Engineer: The target is a SsuA/THI5-like domain-containing protein from Lachnospiraceae. The site spans its N-terminal helix and several helices and loops of its main domain, and we start from a 72-residue minibinder.

Target sequence: MKKKVLRKMALCLGVTLMFAGCGTNNGKNQETAKDQETEQGASGDQETSDGQDASDGQEDAGQDAGGKDVTLNIAYQYGLAYAPLSIVKEQQLIEKAYEEATGGKVTVTWNQMSSGADINTGISAGSIDAGFMGAAPAITGVTKGVGYKIFTNLSGQEHGLMTNDENIKSFDDLIGSSNQIALVNIGSIQHILLAMALDNAGYDPHALDANIVAMAHPDGMTALQSGNVSCHLTSNPYIFKERKESSLYEIKDVTEAWGVDDSFIVGVASEAIHDNDPELYKALCSAIEEAVNFMNENQEEAAKITCEFDGNSEQEELEFIQKSKYTIETSNLFKLATFMAQTKFIETAPESYEDLVFENVSGN

Starting binder: SEDEEFEENAKLQANQFAQYIDLKRKYDKLKEEGTEPEKLLALTKSQLDFMEDFLERVVPGAKEYLEEKLAE

Predicted structure:
Amino acid sequence: MKKKVLRKMALCLGVTLMFAGCGTNNGKNQETAKDQETEQGASGDQETSDGQDASDGQEDAGQDAGGKDVTLNIAYQYGLAYAPLSIVKEQQLIEKAYEEATGGKVTVTWNQMSSGADINTGISAGSIDAGFMGAAPAITGVTKGVGYKIFTNLSGQEHGLMTNDENIKSFDDLIGSSNQIALVNIGSIQHILLAMALDNAGYDPHALDANIVAMAHPDGMTALQSGNVSCHLTSNPYIFKERKESSLYEIKDVTEAWGVDDSFIVGVASEAIHDNDPELYKALCSAIEEAVNFMNENQEEAAKITCEFDGNSEQEELEFIQKSKYTIETSNLFKLATFMAQTKFIETAPESYEDLVFENVSGN
Amino acid sequence: SEDEEFEENAKLQANQFAQYIDLKRKYDKLKEEGTEPEKLLALTKSQLDFMEDFLERVVPGAKEYLEEKLAE
Repeated sequence: MKKKVLRKMALCLGVTLMFAGCGTNNGKNQETAKDQETEQGASGDQETSDGQDASDGQEDAGQDAGGKDVTLNIAYQYGLAYAPLSIVKEQQLIEKAYEEATGGKVTVTWNQMSSGADINTGISAGSIDAGFMGAAPAITGVTKGVGYKIFTNLSGQEHGLMTNDENIKSFDDLIGSSNQIALVNIGSIQHILLAMALDNAGYDPHALDANIVAMAHPDGMTALQSGNVSCHLTSNPYIFKERKESSLYEIKDVTEAWGVDDSFIVGVASEAIHDNDPELYKALCSAIEEAVNFMNENQEEAAKITCEFDGNSEQEELEFIQKSKYTIETSNLFKLATFMAQTKFIETAPESYEDLVFENVSGN
Repeated sequence: SEDEEFEENAKLQANQFAQYIDLKRKYDKLKEEGTEPEKLLALTKSQLDFMEDFLERVVPGAKEYLEEKLAE
């Protein structure tokens, strides 16, 4: 009986999967570092070649106080939540801090990746030394023994659950229905926040799993606006744009479960860097703190720098910076990890906050 | 019917099925190459197990479907 159903389904899903697969995470991975080299043109190609040559020059006979020439391979992403990294890169804050402290030189490579899972893969393979990703994949990597801990918070953003149907006022209107909820990926922070909002409201945290449709944030916004989905769970800048539309309504349980003050993007560093090159590790931490302070103290100047990397106008970028939180201190990170384990997003909870972070990190 | 219910549920999850199949092919390639580190293979396996458990929960019969589809 089940084999008959499975073979019949294979024909139908084979056609569906061929058409639906074009716009998935696989397409996003194809657009990232591996295929983007051809789109960057000549200047990108030249910089890539020079970067590889610099990575082989770790030897430093000239350092007398133990300062060495080293390489630091960073994985990152563009976007409002990552904006302090544009400051770190533009102002060469890591390079300056390391040279000031040691007299040595660090060559920093910047490797754009499409997901926290790809960054975890890069760190596990030894090709990436530090990465910036969502708190959920970072917690997953720590608890799976990838070989890193969180060395900093970076940012918090607002998240929200929007609907185009004024009659959808609460989870009671969604549970057991055929309404679709667009969000970026299963197991993403958006999925976990949906589960958390359900749990806070007294429902099964998985009650809406069957209603999820995975799609990129901009596609989810388009689908919500066109009526192709009933709901969209997203973050800034899309949630700010959607909140401005009078034909859209918000189910506030998600926003109330996890706010702008709570950790969204964090930085991780390999235990190898932390343990074997403490001056490089300190320089990395110092650079992030300096960039975060710059973002908060110089918002207009920051927007001029970050808008070029984010692809926004300066005015749009400034508005988004003002509605974001940039801080090196974590918030509710252990609560998130505990919830992820209790609801089976991860198998094993950390025993404490200190299991997630290096000793210099403050917060919870 | 169960067949019609499975097909309807599976269509709703088409993107997740595609993502699982792509990740499974990546995992199988890593495993066949025999490359270090073992942590990368274990991390990829953990992601596959999570996606499979999700799909089976929302589309009963997904596990058997995926086993047959990938055996082709």

Analyst: Every structure and every verdict on binding here is computed, not measured. Binder helices 1 and 3 initially lie against the target's N-terminal helix, around Met9. Helix 2 runs across the main domain, meeting target Lys144, Ile186 and Asp209.

Engineer: What do Ala10Val and Leu12Ile do in helix 1?

Analyst: Predicted binding is stronger, and this variant becomes the running best. Binder Ala10 rested on target Met9, while Val10 has no stable partner. Position 12 only grazes the target before and after. The binder shifts, and its Phe17 and Tyr65 lose packing, so the contacts do not explain the gain.

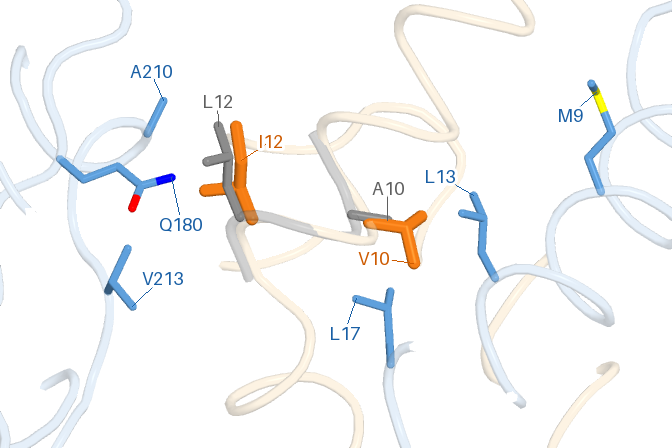
Leu12Ile and Ala10Val, with old side chains gray, new ones orange, and target residues including Met9, Gln180 and Val213 blue. Here and below, any dashes link polar atoms that lie close in one sampled model; only those that persist from model to model count as bonds in the text.

Engineer: And adding Lys39Ile, Leu40Val and Phe54His in helix 2?

Analyst: The modelled interface improves, and all three are carried forward. Binder Lys39 only skimmed the target, whereas Ile39 settles against target Lys144 and Val146 in a shifted pose. Val40 still meets target Thr121, and His54 keeps target Ile186 and Asp209 but leaves His191. Replacing a positive charge near a target lysine with a hydrophobic group may help, though no mutation is isolated.

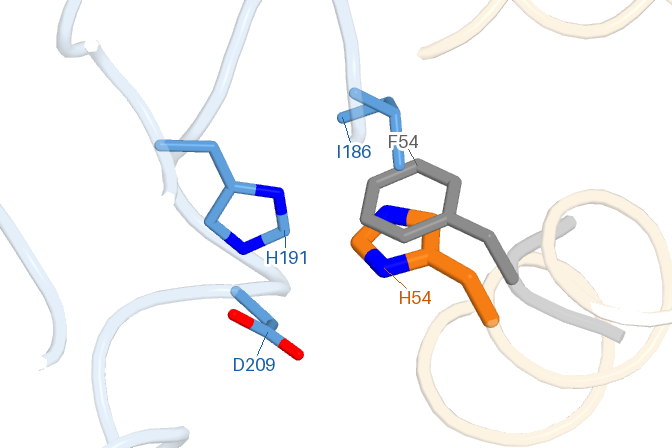
Phe54His beside target Ile186, His191 and Asp209.

Engineer: How about Leu30Ser, Pro37Ser and His54Tyr?

Analyst: That variant is inferior by the score, so the running best stands. Binder position 30 stays off the interface. Ser37, in a loop, trades proline's packing on target Ser124 for a hydrogen bond, while Tyr54 adds contact with target His191 and a bond to the Asp209 backbone. The pose shifts, but these contacts give no clear reason for the decline.

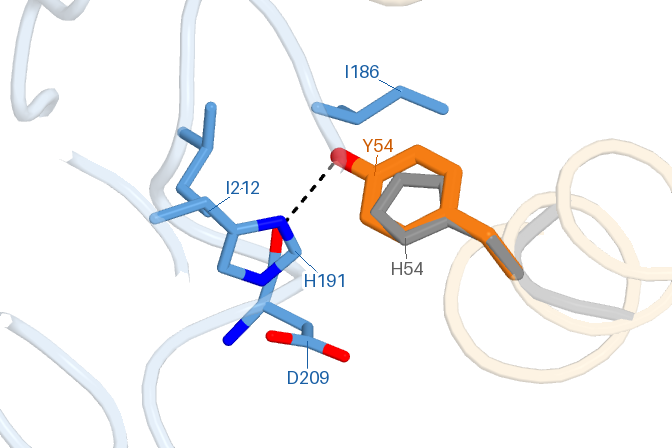
His54Tyr near target Ile186, His191 and Asp209, with the old binder laid onto the new pose.

Engineer: What comes of Glu7Val in helix 1 with Tyr65Glu in helix 3?

Analyst: The pair is predicted to stabilize the complex and joins the running best. Neither old residue held a steady contact. Now Val7 lies against target Leu6 and Ala10, and Glu65 against target Arg7 and Leu11. As the binder repositions, its Glu2 forms a salt bridge with target Lys3, and its Asp3 also gains contact. This target helix mixes hydrophobic and basic residues, which plausibly suits a valine and a glutamate.

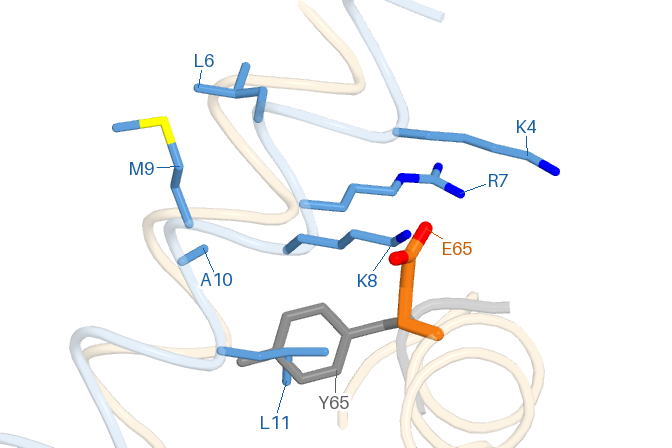
Tyr65Glu with target residues including Arg7, Lys8 and Leu11.

Engineer: What about Gln19His in helix 1 and Pro37Arg in the loop?

Analyst: Predicted binding is weaker, and neither is kept. Binder Gln19 touched target Ile186 and hydrogen-bonded to its backbone, and His19 does neither. Arg37 keeps target Ala125 but loses Ser124, and binder Gln13, Ala14 and Asn15 lose packing too. The histidine ring may be unable to place a donor where glutamine does, though Arg37 could share the blame.

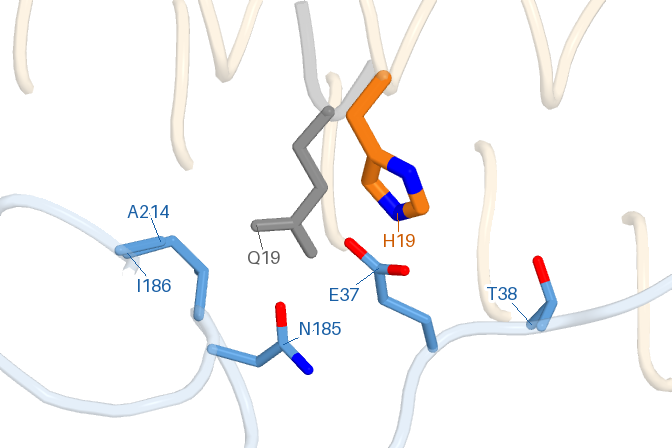
Gln19His near target Asn185, Ile186 and Ala214.

Engineer: How do Val40Ile and Glu68Asn fare?

Analyst: They are about level by the score, and the running best stays. The larger Ile40 reaches beyond target Thr121 to Asn120 and Ser124. In helix 3, Asn68 gives up glutamate's salt bridges to target Lys4 and Lys8. The gain and loss may cancel, or both may matter little.

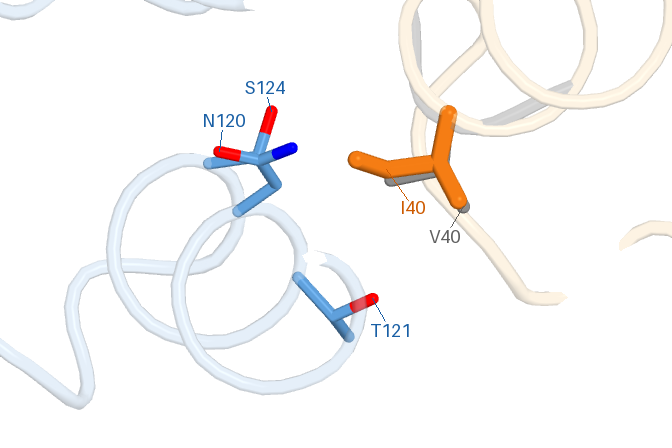
Val40Ile beside target Asn120, Thr121 and Ser124.

Engineer: Suppose Ile39Lys and Glu65Tyr restore those starting residues?

Analyst: The modelled interface deteriorates, so Ile39 and Glu65 remain. Lys39 exchanges packing against target Val146 for a hydrogen bond to the Gly145 backbone. Tyr65 loses the hold on target Arg7 and Leu11. This suggests that packing from at least one of these binder positions matters, without showing which.

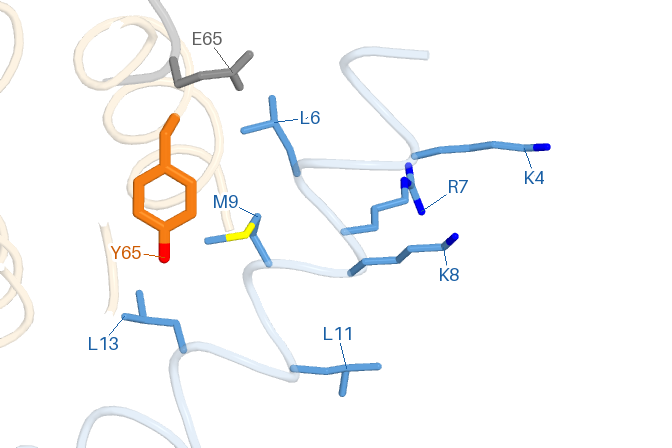
Glu65Tyr with target residues including Arg7, Met9 and Leu11.

Engineer: What happens with Glu2Asp and Ser46Ala?

Analyst: Predicted binding is essentially unchanged, and neither is adopted. At the start of helix 1, the shorter Asp2 loses the salt bridge to target Lys3. In helix 2, Ala46 lacks the hydroxyl that bonded to target Lys144. Both polar links seem dispensable, perhaps because water competes for such partners.

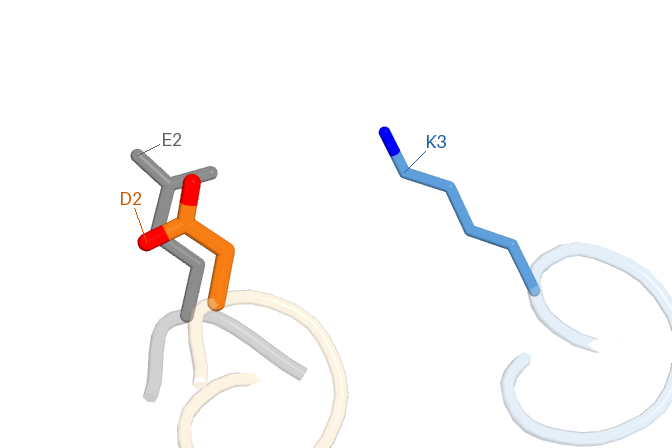
Glu2Asp and target Lys3.

Engineer: And Glu2Ser with Glu68Arg?

Analyst: The modelled interface is about as good as before, leaving the running best in place. Neither new residue holds the target, and the salt bridges to target Lys3, Lys4 and Lys8 disappear, including that from binder Glu64. Since even a charge reversal is tolerated, these bridges probably contribute little.

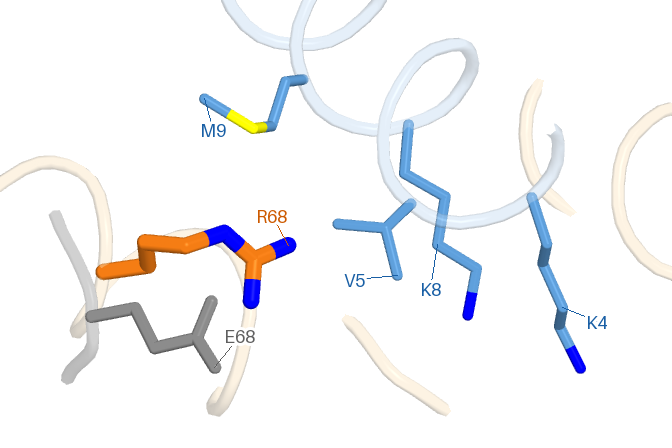
Glu68Arg with target Lys4, Val5, Lys8 and Met9.

Engineer: What follows from Gln16Asp in helix 1 and Phe50Tyr in helix 2?

Analyst: Predicted binding is far weaker, and the variant is dropped. Binder Gln16 hydrogen-bonded to the backbone of target Asp209 and Ile212, while Asp16 retains only the contact with Ile186. Aspartate is shorter, lacks the amide donor and may be repelled by Asp209. Tyr50 keeps phenylalanine's partners, target Ile186, Gly187, Lys344 and Phe345. Elsewhere, binder Ile21 loses its packing and His54 its hydrogen bond.

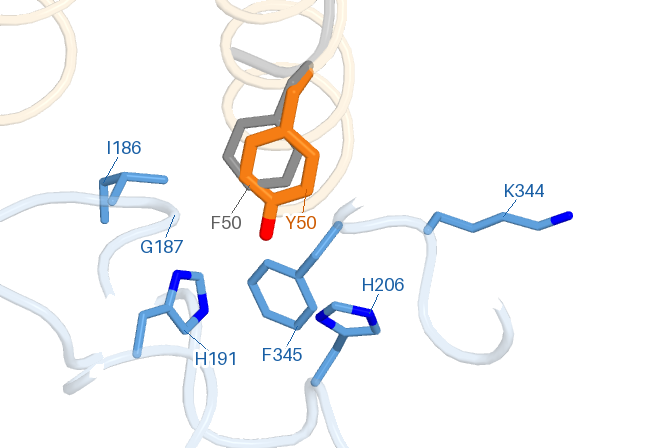
Phe50Tyr among target residues including Ile186, His206, Lys344 and Phe345.

Engineer: What if Phe50Tyr comes with Arg25Glu instead?

Analyst: This variant roughly ties by the score and is not carried forward. Glu25, in helix 1, loses arginine's contact with target Phe19. Tyr50 stays on target Lys344 and Phe345 but leaves Ile186 and Gly187. Tyrosine being tolerated here points to Gln16Asp as the likelier cause of the previous large drop.

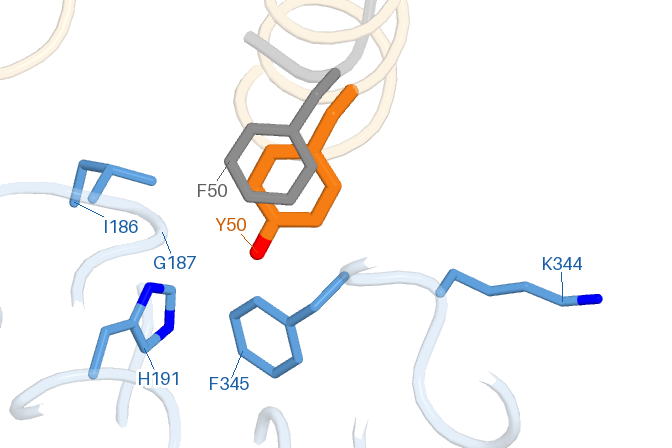
Phe50Tyr with target residues including Ile186, Gly187, Lys344 and Phe345.

Engineer: How about Ile21Gly and Arg57Glu?

Analyst: They are predicted to destabilize the complex severely, and both are discarded. Ile21, in helix 1, nestled against target Val15 and Phe19. Arg57, in helix 2, lay on target His206 and formed a salt bridge with Asp209. The variant cannot be placed reliably, so its contacts are unknown. Glycine removes a hydrophobic side chain and tends to loosen helices, while glutamate could repel Asp209; either might be responsible.

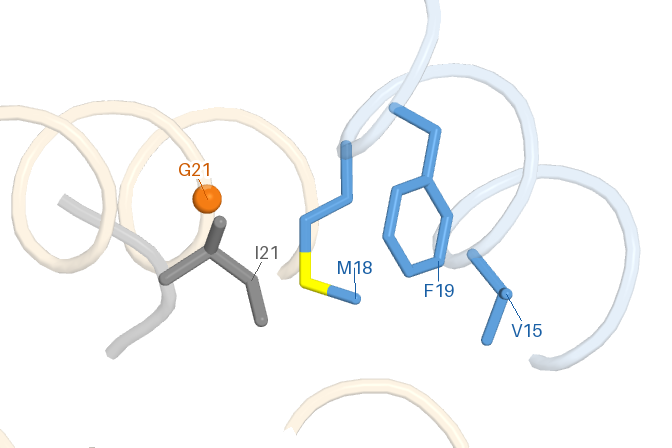
Ile21Gly with target Val15, Met18 and Phe19.

Engineer: What do Ala14Gly, Asp22Lys and Leu43Asn give?

Analyst: The result is inferior by the score, so none is kept. In helix 1, Gly14 loses target Met18, and position 22 moves from target Phe19 to Glu31 as the pose shifts. In helix 2, Leu43 fitted against target Asn120, Lys144 and Val146, whereas Asn43 makes only glancing contact. Lost nonpolar packing is a plausible cause, but it cannot be assigned to one mutation.

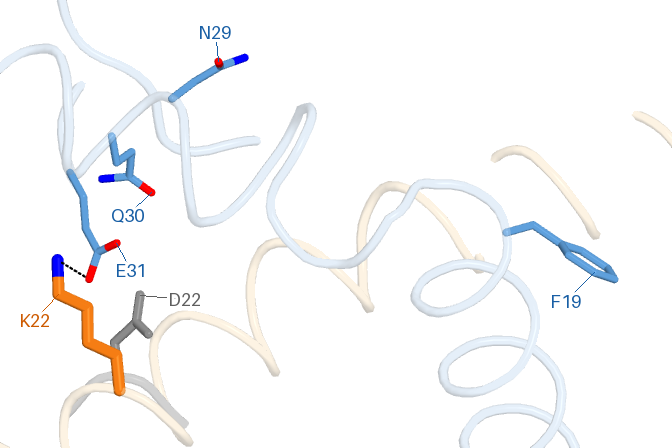
Asp22Lys with target Phe19, Asn29, Gln30 and Glu31.

Engineer: And Leu43Ile with Glu65Leu?

Analyst: Predicted binding hardly changes, and the running best holds. Ile43 keeps target Lys144 but loses Asn120 and Val146, while other contacts rearrange. Leu65 meets target Arg7 and Leu11 just as glutamate did. With tyrosine failing to make those contacts, fit seems to matter more than charge at binder position 65.

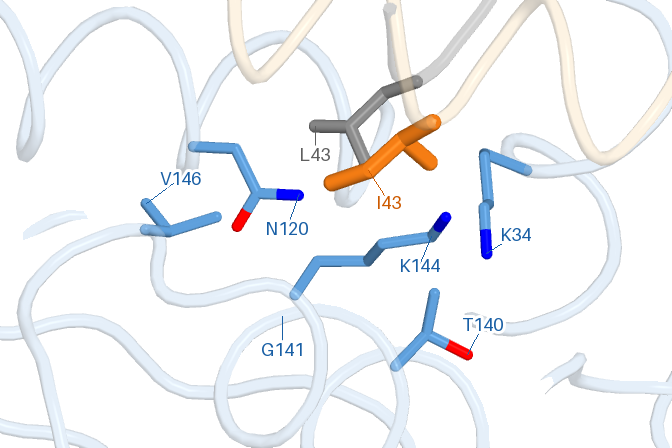
Leu43Ile with target residues including Asn120, Lys144 and Val146.

Engineer: Which design is best overall?

Analyst: The one carrying Glu7Val, Ala10Val, Leu12Ile, Lys39Ile, Leu40Val, Phe54His and Tyr65Glu. Its predicted binding is far stronger than the starting binder's, and its interface is modelled with confidence.

Final binder: SEDEEFVENVKIQANQFAQYIDLKRKYDKLKEEGTEPEIVLALTKSQLDFMEDHLERVVPGAKEELEEKLAE

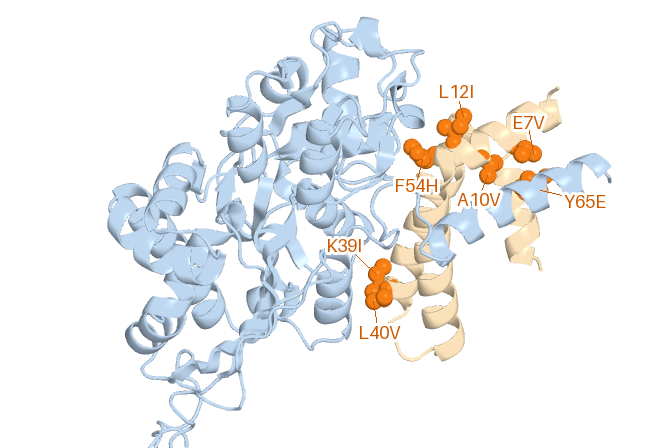
The whole final complex, with the target pale blue, the binder pale orange, and side chains that differ from the start as orange spheres.

Engineer: So what does this target want from a binder?

Analyst: The mutations came in groups, so preferences at single positions are inferences. Along the target's N-terminal helix, the predictions favor nonpolar packing from binder Val7, Ala14 and Ile21, with glutamate or leucine at 65. Salt bridges from binder positions 2 and 68 appear optional.

On the main domain, they favor aliphatic side chains at binder 39 and 43, near target Lys144 and Val146, and accept either phenylalanine or tyrosine at binder 50. They also favor binder Gln16 and Gln19 bonding to the target backbone, and binder His54 and Arg57 facing target Asp209. The changes to avoid in the binder are acidic residues at 16 or 57, glycine at 14 or 21, histidine at 19, tyrosine at 54 or 65, and polar residues at 39 or 43.